Side-chain swaps in a minibinder against an AbiEi family antitoxin

The target is a type IV toxin-antitoxin system AbiEi family antitoxin domain-containing protein from Lacticaseibacillus.

Target sequence: MKRVREGRAMQPIDSIFNRGLFTTQMAYEAGLSKRDLKAALTDGLITKMTRGVYARAGMPYDIYAMIALIYPNGIFAKMSALALYDMTDELPKHIDMAFPNGYSNKNLVSHQIKPFRQQPDRLMLGLTEVTTTSGATVTVYSPTRTLLDIWDDPQIDTAVRLEALKEYMSRFRSSQSDRELMHFKNKLYANSTIDYALEVLV

Starting binder sequence: MDEFEKLKEELLELLKEAEEKGNENSLLFKIKYRAFVQLVARLEDDDDDDDDFDIEEDAKNLLMFLKFVNPEAAESFQELLEELE

All structures and changes in binding described here were predicted by computation, not measured.

The first variant changed the binder's arginine 42 to tyrosine, phenylalanine 53 to leucine and asparagine 61 to lysine. Arg42 had hydrogen-bonded to target Arg51 and Ile70, Phe53 had rested against target Ile70, Tyr71 and Asn107, and Asn61 had grazed target Asn73 and Pro100. Predicted binding suffered badly. No reliable bound arrangement emerged, leaving no contacts to explain why.

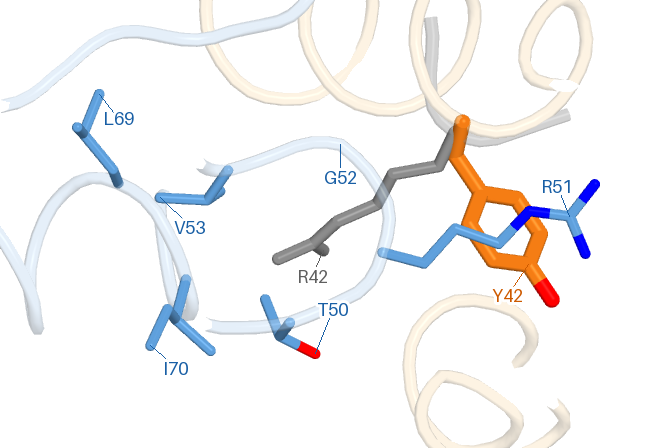
Arginine 42 to tyrosine near target Arg51 and Ile70, with the old side chain gray, the new one orange and target residues blue. Here and below, any dashes link polar atoms that lie close in one sampled model; the description keeps to bonds found in a majority of the models.

Another variant swapped leucine 27 to lysine, aspartate 47 to proline and phenylalanine 53 to leucine. Binder Leu27 had lain along target residues 127 to 129, Asp47 had formed a salt bridge with target Arg51, and Phe53 sat as before. Benchmarked against the starting design, it ranked far lower for predicted binding. Again the binder could not be placed with confidence. The shared Phe53 swap was a suspect, but was never tested alone.

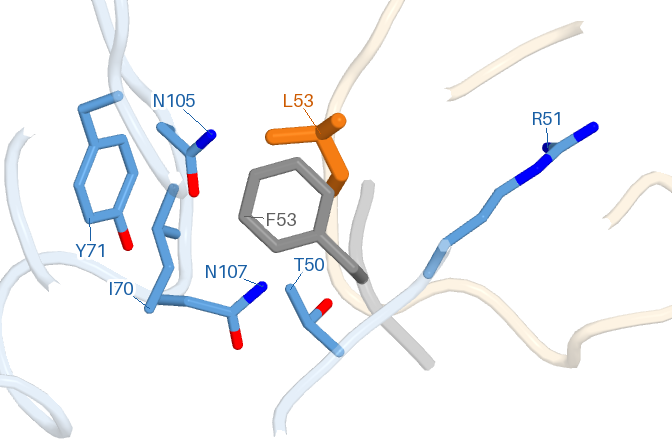
Phenylalanine 53 to leucine near target Ile70, Tyr71 and Asn107.

Next came asparagine 25 to aspartate, arginine 42 to methionine and phenylalanine 68 to tyrosine. Only Arg42 had steadily touched the target, at Arg51 and Ile70. According to the model, the combination likely enhanced binding, and it became the current lead. Met42 gave up the hydrogen bonds and settled against target Pro72. Removing a positive charge near target Arg51 may have helped, though no single swap could be credited.

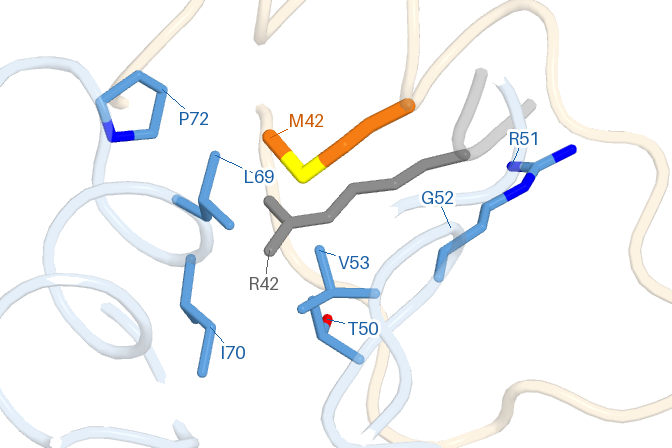
Arginine 42 to methionine near target Arg51, Ile70 and Pro72.

Asparagine 61 to methionine was tried alone, at a position touching target Pro100. Set against the current lead, its predicted binding was superior, and the swap was kept. Met61 reached target Asn73 and Tyr103 as well as Pro100. A flexible, nonpolar side chain probably fitted the proline and tyrosine rings better than a short amide did.

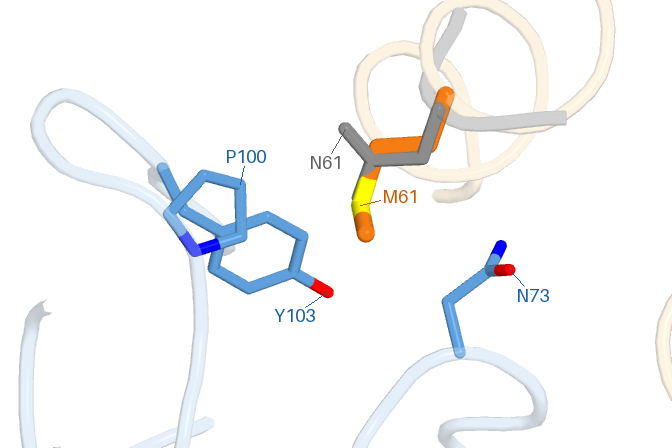
Asparagine 61 to methionine among target Asn73, Pro100 and Tyr103.

The following variant combined glutamine 38 to glycine, aspartate 48 to glutamate and glutamate 57 to glutamine. Gln38 had hydrogen-bonded to the backbone of target Leu69 and touched Pro72, Asp48 had no steady partner, and Glu57 had leaned on target Tyr103 and Ser104. When these were modeled, the complex was greatly destabilized. Gln57 added hydrogen bonds to target Ser104, but Gly38 lost its contacts. Glycine also weakens helices, making it the likeliest cause.

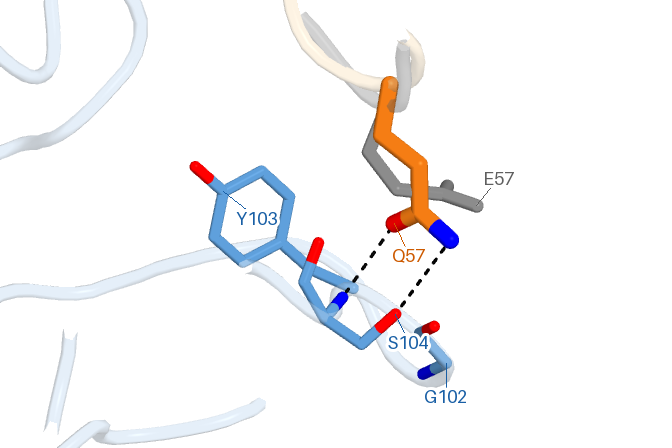
Glutamate 57 to glutamine beside target Tyr103 and Ser104.

Glutamate 3 to lysine altered a residue in the binder's first helix with no lasting target contact. Predicted recognition of the target was about equal to that of the current lead, which was retained. Lys3 found no partner either, which probably explained why reversing the charge mattered so little.

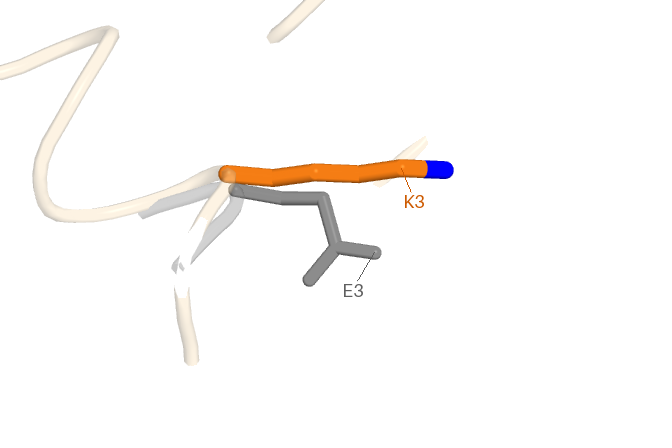
Glutamate 3 to lysine, with no target residue close enough to be drawn.

Isoleucine 31 to methionine was then joined with methionine 42 to phenylalanine and aspartate 48 to asparagine. Ile31 had sat against target Leu127, Glu129 and Thr139, Met42 against target Pro72, and Asp48 had been free. Predicted binding fell sharply. Met31 turned toward target Asn73, Ile75 and Met124, while Phe42 and Asn48 met target Arg51. Binder Arg34 lost its hydrogen bond to target Thr139, suggesting that the new side chains had unseated the second helix.

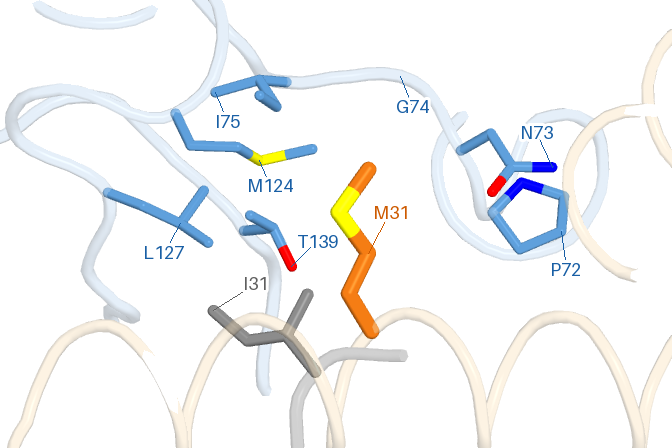
Isoleucine 31 to methionine near target Asn73, Ile75, Met124, Leu127 and Thr139.

A further variant carried alanine 41 to aspartate, leucine 62 to alanine and glutamate 75 to lysine. Ala41 had brushed target Gln25, Leu62 had touched target Asn73, and Glu75 had made no steady contact. It ranked above the current lead for predicted binding, and all three swaps were carried forward. Asp41 met target Gln25 more fully, Ala62 let go of the target, and binder Leu28 and Lys32 settled onto target Met124. A subtle reseating may have helped, but the swaps' shares could not be separated.

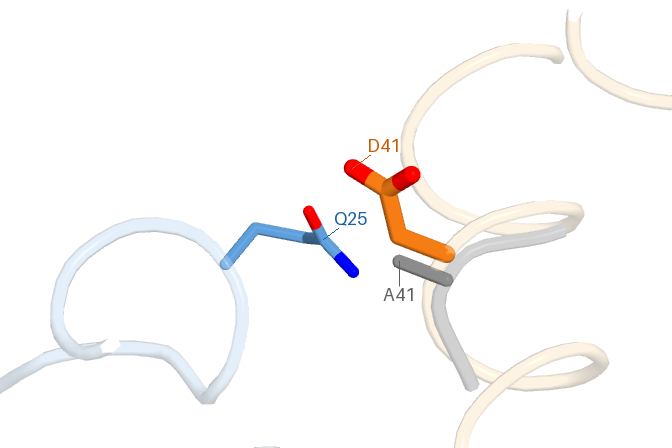
Alanine 41 to aspartate beside target Gln25.

Leucine 27 to lysine returned, with isoleucine 31 to serine and methionine 61 to tyrosine. Leu27 and Ile31 had together covered target residues 127 to 129 and Thr139, while Met61 had spanned target Asn73, Pro100 and Tyr103. The model indicated that binding was likely much diminished. The binder shifted, Lys27 disengaged, Ser31 hardly reached its neighbors, and Tyr61 kept only target Pro100. Polar residues at 27 and 31 probably covered the target's strand poorly.

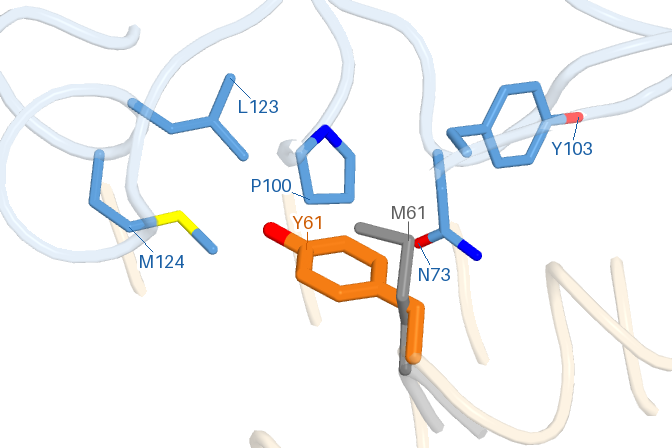
Methionine 61 to tyrosine near target Asn73, Pro100 and Tyr103.

The next swaps were valine 37 to leucine, glutamate 57 to lysine and phenylalanine 65 to leucine. Only Glu57 had been in steady contact, with target Tyr103 and Ser104. Predicted binding was practically indistinguishable from that of the current lead, so none was adopted. Lys57 hydrogen-bonded to the backbone of target Ser104, and Leu65 nestled among target Pro100, Pro120, Leu123 and Met124. Losses by binder Lys30 and Arg34 around target Glu129 and Thr139 may have offset these gains.

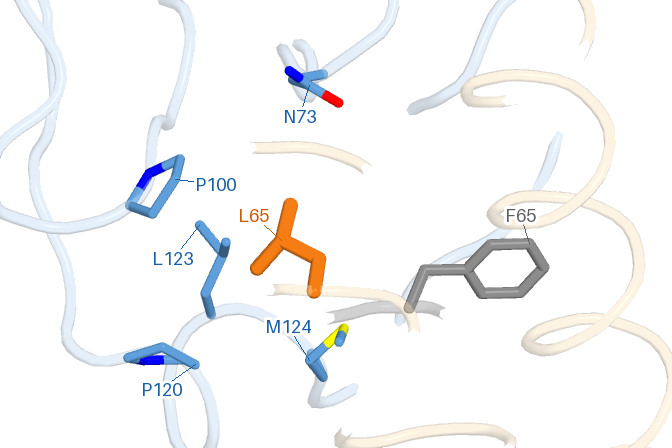
Phenylalanine 65 to leucine near target Pro100, Pro120, Leu123 and Met124, with the old binder laid onto the new pose.

Aspartate 52 to glutamate, aspartate 54 to leucine and glutamate 57 to isoleucine were made together. The two aspartates had formed hydrogen bonds along target Asn105, Lys106 and Asn107, and Glu57 had adjoined target Tyr103 and Ser104. The modeled complex was strongly destabilized. Glu52 lost contact, and Leu54 and Ile57 only skimmed the target. Nonpolar side chains probably suited this polar loop poorly.

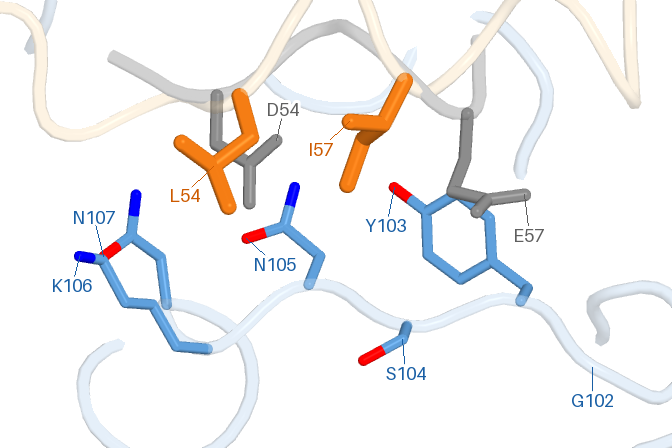
Aspartate 54 to leucine and glutamate 57 to isoleucine along target residues Gly102 to Asn107.

Another combination was alanine 35 to isoleucine, aspartate 51 to methionine and methionine 61 to aspartate. Ala35 had abutted target Pro72, binder Asp51 had no steady partner, and Met61 had occupied its site by target Pro100. Predicted recognition was far poorer than in the current lead. With no trustworthy pose, crowding at 35 and a charge against the rings near 61 remained only plausible explanations.

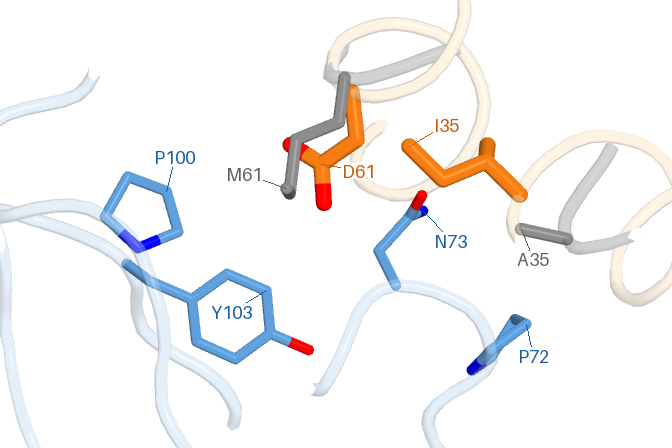
Methionine 61 to aspartate and alanine 35 to isoleucine, laid onto the earlier pose near target Pro72, Asn73, Pro100 and Tyr103.

Lysine 32 to methionine changed a single residue that had rested on target Met124. Predicted binding suffered heavily. Met32 held no steady contact, the binder moved, and its Ile31 left target residues 127 to 129. Lysine evidently helped position the helix, though the contacts did not show why methionine could not.

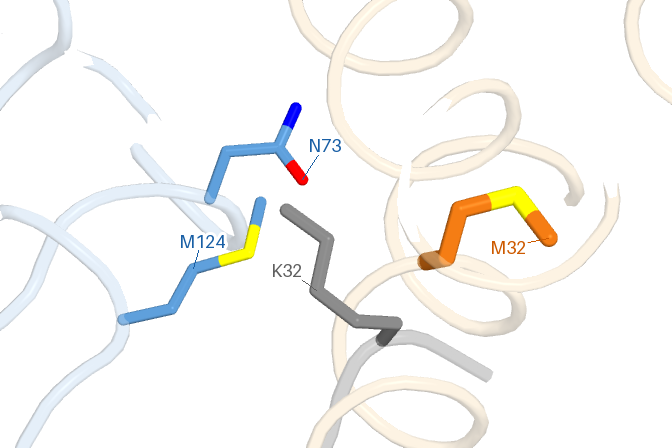
Lysine 32 to methionine near target Asn73 and Met124.

Leucine 27 to alanine was combined with leucine 43 to methionine and aspartate 51 to serine. Leu27 had covered target Thr128 and Glu129, Leu43 had grazed target Arg51, and binder Asp51 had been free. This variant ranked below the current lead for predicted binding. Met43 gained a backbone hydrogen bond to target Arg51, but Ala27 lost contact and binder Lys30 lost its salt bridge to target Glu129. Alanine was probably too short to hold that strand.

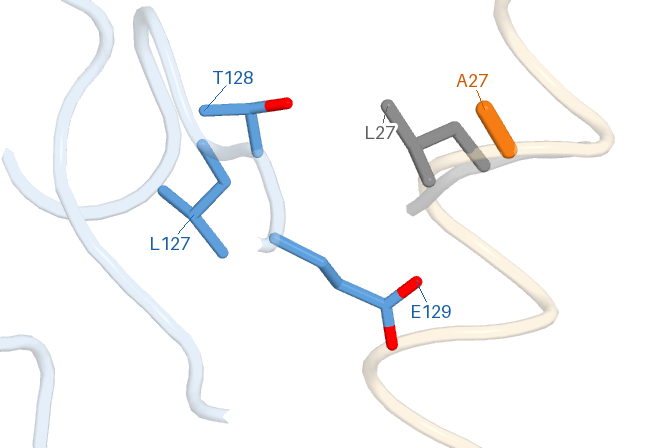
Leucine 27 to alanine beside target Leu127, Thr128 and Glu129.

Leucine 28 to lysine replaced the binder's other contact with target Met124. By the model's account, it likely weakened binding greatly. Lys28 found no steady partner, and farther away binder Asp45 lost its salt bridge to target Lys34. A charged side chain probably could not replace leucine's nonpolar fit against methionine.

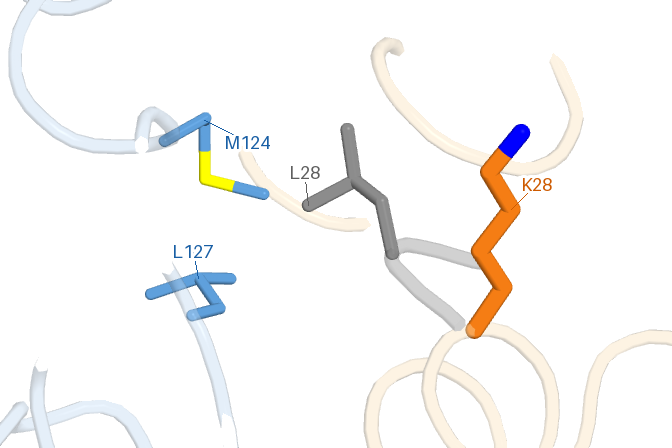
Leucine 28 to lysine near target Met124 and Leu127.

Lysine 32 to tyrosine was tried with glutamine 38 to histidine and aspartate 54 to glutamine. The old residues had engaged target Met124, Leu69 and Pro72, and Asn105 and Lys106, respectively. Against the current lead, predicted binding was far inferior. Tyr32 disengaged and His38 lost the hydrogen bond to target Leu69, although Gln54 bonded to target Tyr103 and Asn105. The binder shifted and its Ile31 left the strand, as with Met32, suggesting that losing Lys32 contributed.

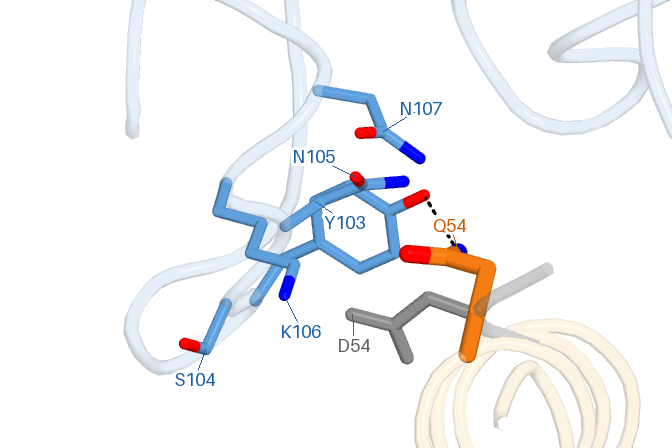
Aspartate 54 to glutamine near target Tyr103, Asn105 and Lys106.

The best design overall was the lead established by the variant containing alanine 41 to aspartate. It carried Asp25, Asp41, Met42, Met61, Ala62, Tyr68 and Lys75, had a confidently modeled interface, and was predicted to bind far better than the start.

Final binder sequence: MDEFEKLKEELLELLKEAEEKGNEDSLLFKIKYRAFVQLVDMLEDDDDDDDDFDIEEDAKMALMFLKYVNPEAAKSFQELLEELE

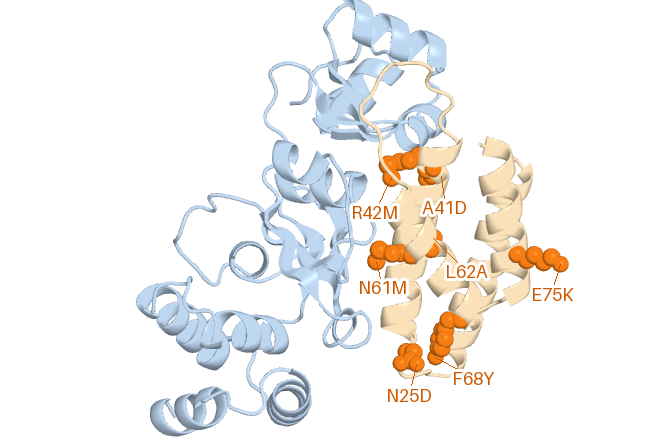
The whole final complex, with the target pale blue, the binder pale orange and side chains that differ from the start as orange spheres.

The clearest preferences came from single swaps. The predictions favored binder Leu28 and Lys32 against target Met124, and a flexible, nonpolar Met61 against target Asn73, Pro100 and Tyr103. They disfavored lysine at 28 and methionine at 32.

Combined swaps gave less certain support for nonpolar Leu27 and Ile31 on target residues 127 to 129, where binder Lys30 and Arg34 paired with Glu129. They also favored small Ala35 and flexible Met42 at target Pro72, Gln38 for its hydrogen bond to target Leu69, aromatic Phe53 near target Arg51, and short, polar Asp52 and Asp54 along target residues 105 to 107. The predictions argued against small or polar residues at 27 and 31, aromatic rings at 42, charges at 61, and nonpolar side chains facing the target's Asn105 loop.